Designing a minibinder against Streptomyces McrC

The target was McrC, the specificity protein of a 5-methylcytosine restriction system from Streptomyces, or possibly one domain of it.

Target sequence: MDGFLFDMNGLFEDFVTVALREALKEHGLTARLQDPHHLDTANLVRIRPDLVVRTRDGRVPLAVVDAKYKVVKADGLLNADLYQALAYATVLGLREAHLVYAAGRRPSRLHEVRGTAAGPDGRGVRLYQHSLDLSRAPEQLLSSLREIAGRLAGTTAHPAAPHSGVRPARFTARSPTSCMPVPEAH

The site comprised a helical stretch of the target from F4 to E22, neighboring helical residues from P138 to L142, and loop residues including Y69 and L134. The binder had 65 residues and three helices.

Starting sequence: EFEFFNFSKNIEELEKMKEFVRNMKKILMRLLASDPDSTEEERKRIEEMFNEIMKKLDELEKKLQ

Predicted starting complex, target first:
């Protein structure tokens, strides 16, 4: 009996991006799905982020989101995805990018990119990793994506808050956290 | 670890995957139907993708019978 493999990447990408587009509307944000651009000034190298978060009027891109149907086994396997996310953010002039993995129990992570500090908050480009637990029923997956949309809305709102205000906890790379909606094991 | 789905193993796991795909399709098509930003082209492409996946699952089920 031949085993058979079919490409769940497309299924995962469509579910994540359409669900996020709908959930982002609750936060006054829009999204462009499968958004084509070019890496280079001569338009020879194409890129297509899975989702670009935009303002309500659709005029200003705020963040890029890419969905990855894979389990992260080691830091080396993540590197190519992080490089791609950085390229997307750079091409679009964005200060953040988000990766959504089908990686059940891993914590969300944040990478602040070295040498990219700019703007009034002095922060570098931020690469966020979110985990989506595919062992859960699709209705629970939708609920998890609404939570991710809320985080996207929070991170894209304004990078600086009054210094006397309480700021949301910053993600840190490789830090486990009990605050995230997805259980993880180390 | 997660991998690409491999349905050659047994009929019970195949049935669970078919149910998962049906439920995911149901949710996604409802989201698209209620979303004024969705286009007919988007809905058609996604529905065809699900139909193709289900056809492949049905073919695998016949081979496992």
């Amino acid at each position: 009996m031949d085993g058979f493999l079919f490409d769940m990447n497309g299924l995962f990408e469509d579910f994540v991006t359409v669900a996020l587009r709908e959930a982002l509307k609750e936060h006054g944000l829009t999204a462009r799905l499968q958004d084509p651009h070019h890496l280079d000034t001569a338009n020879l190298v194409r890129i297509r982020p899975d989702l670009v978060v935009r303002t309500r009027d659709g005029r200003v891109p705020l963040a890029v989101v890419d969905a990855k149907y894979k389990v992260v086994k080691a830091d080396g396997l993540l590197n190519a995805d992080l490089y791609q996310a950085l390229a997307y953010a750079t091409v679009l002039g964005l200060r953040e990018a988000h990766l959504v993995y089908a990686a059940g129990r891993r914590p969300s992570r944040l990478h602040e990119v070295r040498g990219t500090a700019a703007g009034p908050d002095g922060r570098g480009v931020r690469l966020y990793q979110h985990s989506l637990d595919l062992s859960r029923a699709p209705e629970q997956l939708l609920s998890s994506l609404r939570e991710i949309a809320g985080r996207l809305a929070g991170t894209t709102a304004h990078p600086a808050a009054p210094h006397s205000g309480v700021r949301p906890a910053r993600f840190t790379a490789r830090s486990p956290t009990s605050c995230m909606p997805v259980p993880e094991a180390h | 670890e997660f991998e690409f789905f491999n349905f050659s193993k047994n009929i019970e796991e195949l049935e669970k995957m078919k149910e998962f795909v049906r439920n995911m399709k149901k949710i996604l098509m409802r989201l698209l139907a209620s979303d004024p930003d969705s286009t007919e082209e988007e809905r058609k492409r996604i529905e065809e993708m699900f139909n193709e996946i289900m056809k492949k699952l049905d073919e695998l089920e016949k081979k496992l019978q």

Every structure and binding outcome described here was computed, not measured. Each trial altered the best design so far, called the working design.

The first trial combined F7I and S38H. The binder's F7 had rested against target F4, while S38 grazed target R21. The variant came out behind in the prediction. I7 reached target M1 and F4, and H38 hydrogen-bonded to R21 and E22, but the binder shifted and its second helix lost contacts with target P138 and E139, which may have outweighed the gains.

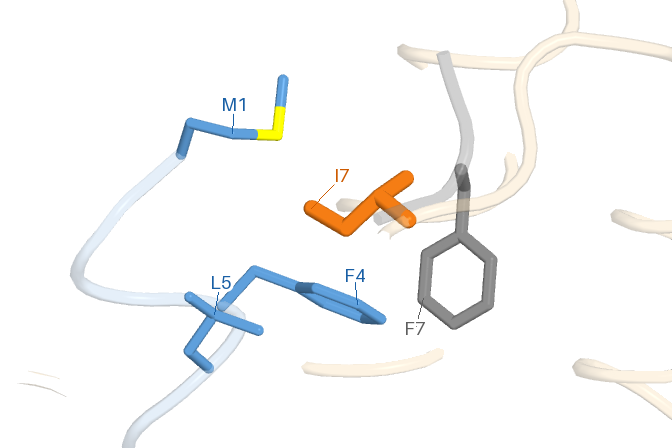
F7I near target M1, F4 and L5, with the old side chain gray, the new one orange and target residues blue. The close-ups each come from a single predicted structure, whose polar contacts are dashed; the discussion ignores those that don't recur across predictions.

The second trial made E42D, I53V and K56I in the third helix, where the old residues formed a salt bridge with target R21 and touched L11 and F4, respectively. Computed binding went down. V53 and I56 kept their partners, but D42 lost the bridge, perhaps being too short, and the binder again shifted.

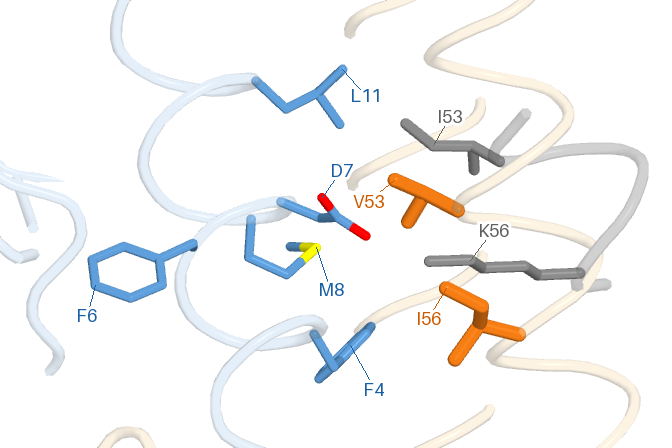
I53V and K56I beside target F4, M8 and L11.

Next came L31R, L32A and L64P. The binder's L31 had lain against target V18, A19 and E22, and L32 against V18, whereas L64 had no stable contact. The predicted effect was strongly negative. No reliable pose emerged, so explanations are tentative: the replacements stripped nonpolar cover from V18 and put proline in a helix.

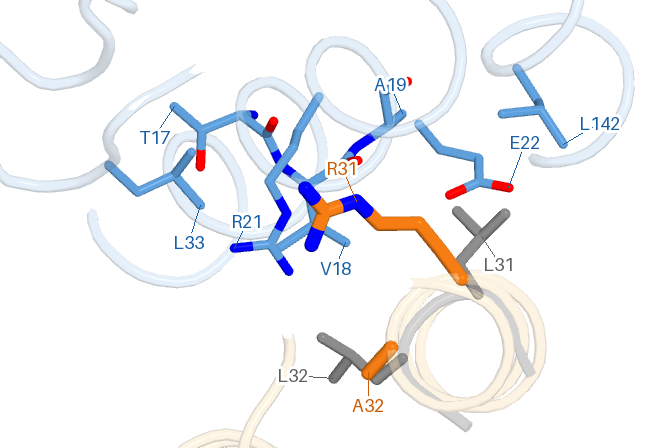
L31R and L32A near target V18, A19 and E22.

In the fourth trial, F2M, L32R and F50L altered residues touching target A103 and G104, V18, and L11, respectively. By the model, this variant was far less likely to bind. It could not be placed with confidence either, although a charge beside nonpolar V18 was one plausible liability.

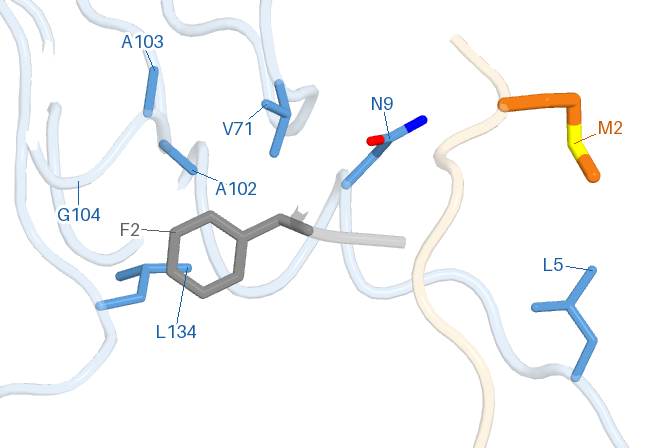
F2M near target V71, A103 and G104.

The fifth trial introduced E1N, D37E and E52R. The binder's E1 had touched target K73, D37 had paired with target K25, and E52 had no lasting partner. The set was predicted to be beneficial and became the working design. In a shifted pose, N1 stayed by K73, E37 took over the R21 salt bridge from binder E42, and R52 bridged to target D7. Turning a negative charge positive beside D7 plausibly helped, though no replacement was tested alone.

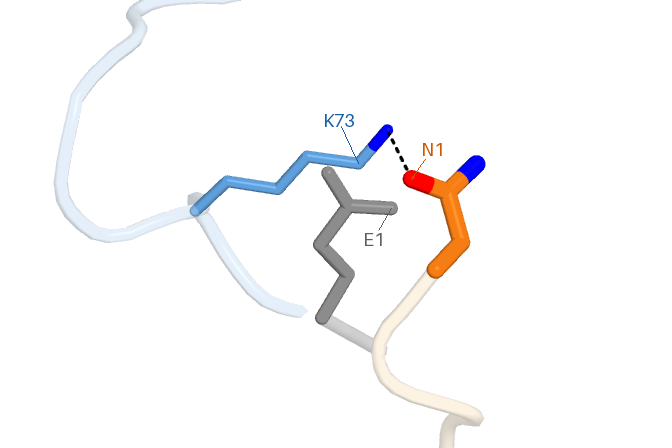
E1N beside target K73.

The sixth trial applied F20D, L28M and L31R to the second helix. Here F20 met target L134, L28 covered D14, F15 and V18, and L31 covered V18 and A19. Computed binding fell sharply. M28 kept its contacts and D20 hydrogen-bonded to target Y69 as the pose shifted. R31, however, left its nonpolar patch for target L142 and approached R146, where like charges probably repelled.

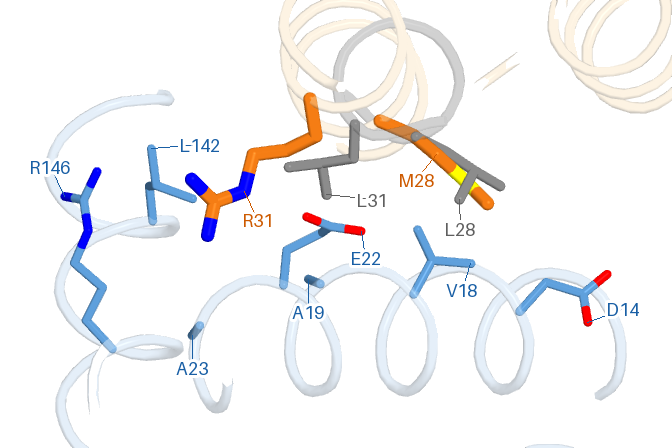
L31R and L28M near target V18, A19, L142 and R146.

F2I, L31S and E37W followed. The binder's F2 had only brushed target V71, L31 sat on V18 and A19, and E37 paired with R21. This variant came out far behind in the prediction. I2 remained marginal, S31 scarcely reached the target, and W37 found no steady partner. Losing both nonpolar contact and a salt bridge likely explained the drop.

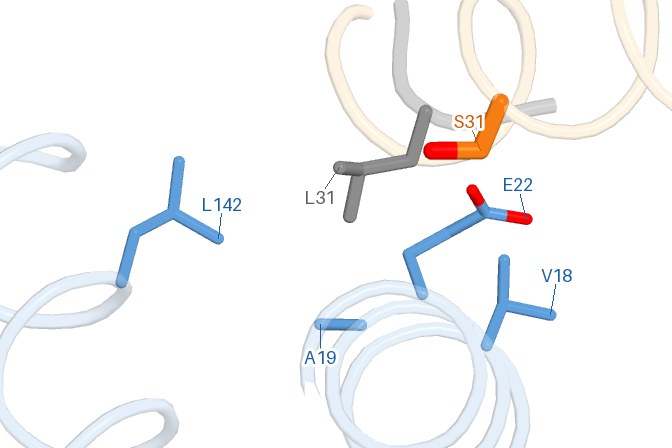
L31S near target V18, A19 and E22.

The eighth trial paired L31M, at the same contact with target V18 and A19, with S38A, at a glancing contact with R21. The predicted effect was neutral, and the working design stood. A38 made no stable contact, while M31 held both partners and added target F15, suggesting that another sizable nonpolar side chain could stand in for leucine.

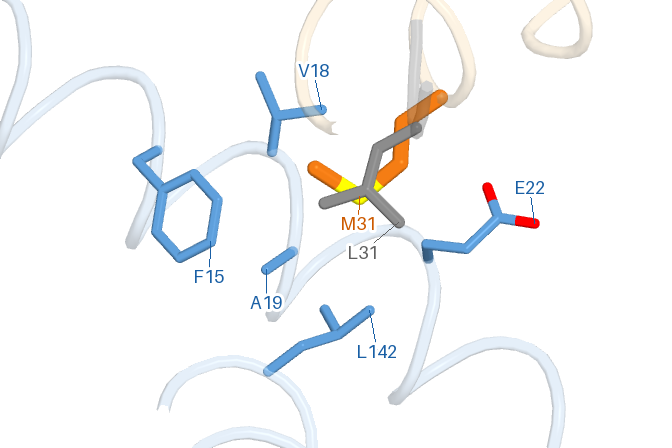
L31M beside target F15, V18 and A19.

The ninth trial made F2H, E3P and M24L. The binder's F2 skimmed target V71, E3 had no regular contact, and M24 lay against L11 and F15. Computed binding went up, and all three were carried forward. H2 settled against target L5 and Y69, L24 added P138, and P3 remained uninvolved. Either enlarged contact could have contributed.

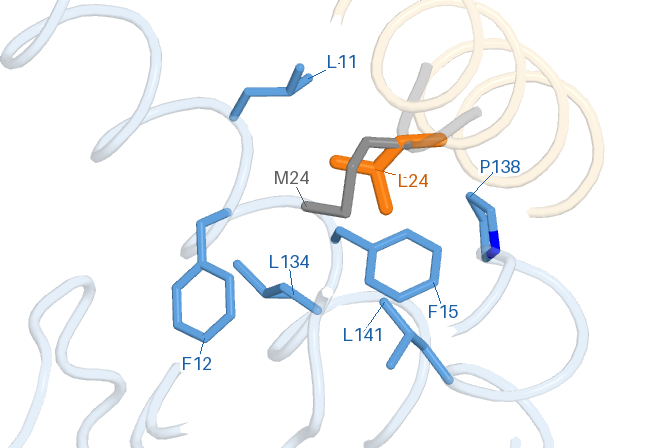
M24L among target L11, F15 and P138.

In the tenth trial, I46E and L57V replaced residues resting on target D14 and F4, respectively. The pair was predicted to be strongly deleterious. The binder adopted a different pose, with E46 bridging to target R21 and V57 touching L11. Repulsion between E46 and D14 may have disfavored the earlier arrangement.

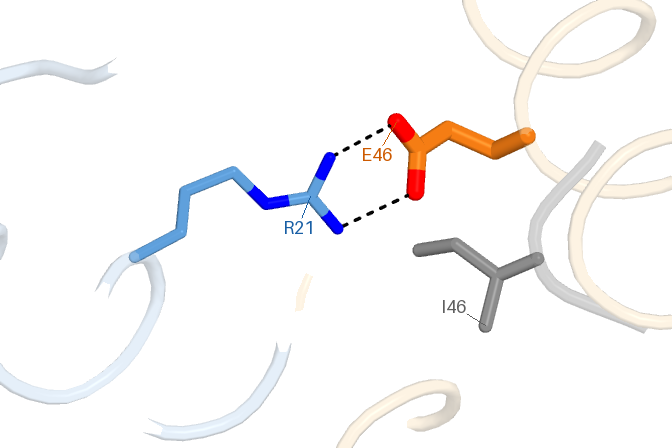
I46E with target R21.

The eleventh trial combined I27M, R30N and E42R. The binder's I27 had contacted target F15, P138 and E139, R30 had paired with E139, and E42 had grazed V18. The prediction was essentially unchanged, so none was kept. M27 met target F15, P138 and L142, N30 lost the salt bridge, and R42 formed one with D14. Gains and losses may have cancelled.

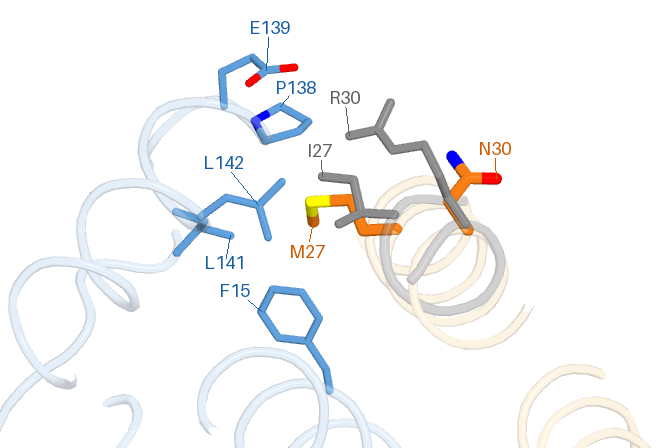
I27M and R30N near target F15, P138, E139 and L142.

H2L, F4M and F7Y then altered the binder's N-terminal end. Its H2 touched target L5 and Y69, its F4 touched Y69 and L134, and its F7 touched the target's F4. The variant came out level in the prediction and was set aside. L2 kept both partners, M4 kept only L134, and Y7 lost steady contact, while the backbone of binder P3 hydrogen-bonded to Y69. This end appeared fairly tolerant.

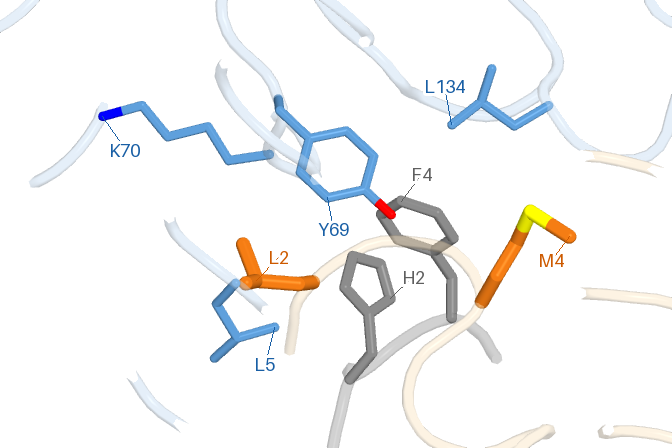
H2L and F4M near target L5, Y69 and L134.

The thirteenth trial made F4I, L24M and K56W. The binder's F4 lay against target Y69 and L134, L24 against L11, F15 and P138, and K56 against the target's F4. Computed binding held about steady, leaving the working design in place. I4 gave up Y69 and M24 gave up P138, while W56 added target M1, possibly compensating.

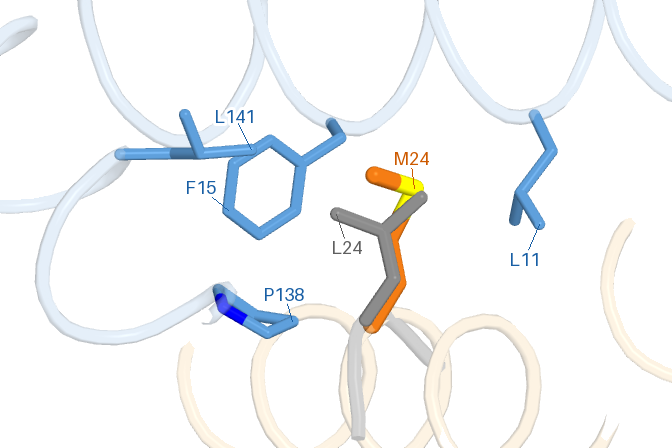
L24M near target L11, F15 and P138.

Next were F20W, L24Y and R52K. The binder's F20 had covered target P138 and L141, L24 had met L11, F15 and P138, and R52 had paired with D7. The model made this variant much less likely to bind. K52 preserved the bridge, but W20 moved to target L134, hydrogen-bonding to its backbone, and Y24 exchanged L11 for L141. Two bulkier side chains on adjacent helical turns may have forced the accompanying shift in pose.

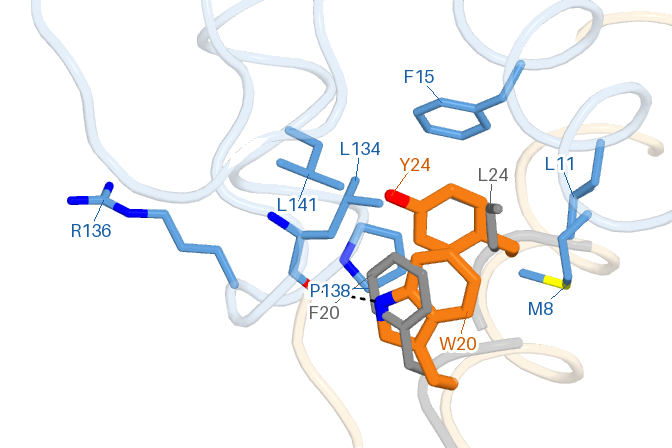
L24Y and F20W near target L11, F15, L134 and P138.

The fifteenth trial combined F20Q and L24M, replacing the phenylalanine on target P138 and L141 and the leucine on L11, F15 and P138. The predicted effect was positive, and both were kept. Q20 lay against target L134, M24 reached F12, F15 and L134, and binder I27 gained L141. L24M had brought no net gain in its earlier combination, so the slimmer glutamine may have let methionine fit differently, though neither was isolated.

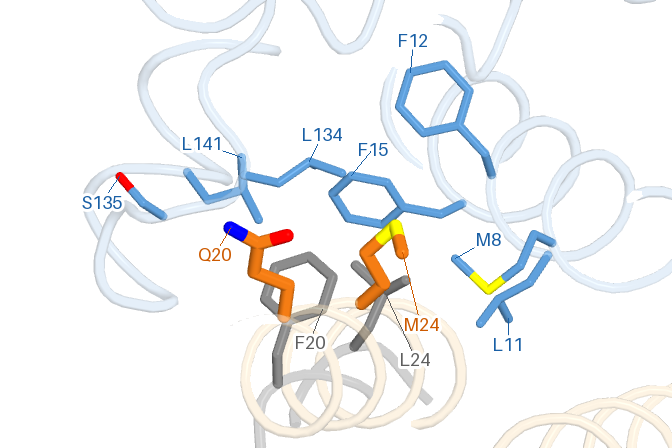
L24M and F20Q among target F12, F15 and L134.

This was the best design overall, far ahead of the start in predicted binding and with a confidently modelled interface. It carried E1N, F2H, E3P, F20Q, D37E and E52R, with position 24 back at methionine.

Final sequence: NHPFFNFSKNIEELEKMKEQVRNMKKILMRLLASDPESTEEERKRIEEMFNRIMKKLDELEKKLQ

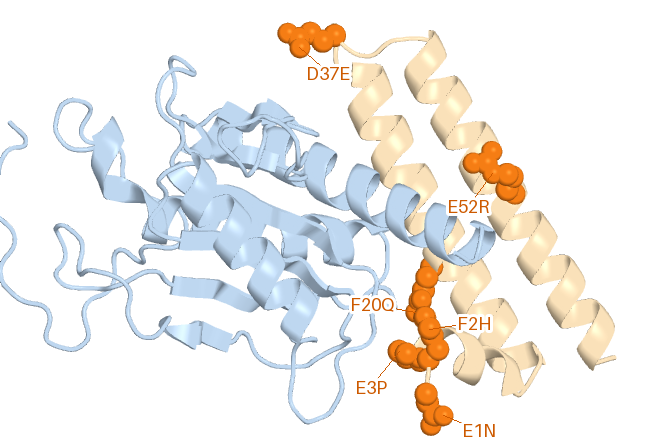
The final complex, with the target pale blue, the binder pale orange and side chains differing from the start as orange spheres.

Against this target, the predictions favored a nonpolar second-helix face, with binder positions 24, 27, 28, 31 and 32 covering target F12, F15, V18, A19 and P138. Leucine or methionine suited positions 24 and 31, and glutamine at 20 worked alongside M24. On the third helix, nonpolar residues at 49, 53 and 57 covered target F4, M8 and L11. Complementary charges bordered this core: binder R52, R45 and R30 faced target D7, D14 and E139, and binder D35 faced R21.

The predictions argued against arginine or serine at binder position 31, arginine or alanine at 32, glutamate at 46 near target D14, and tryptophan and tyrosine together at 20 and 24. Each appeared only in combination with other replacements, so these cautions remain inferences.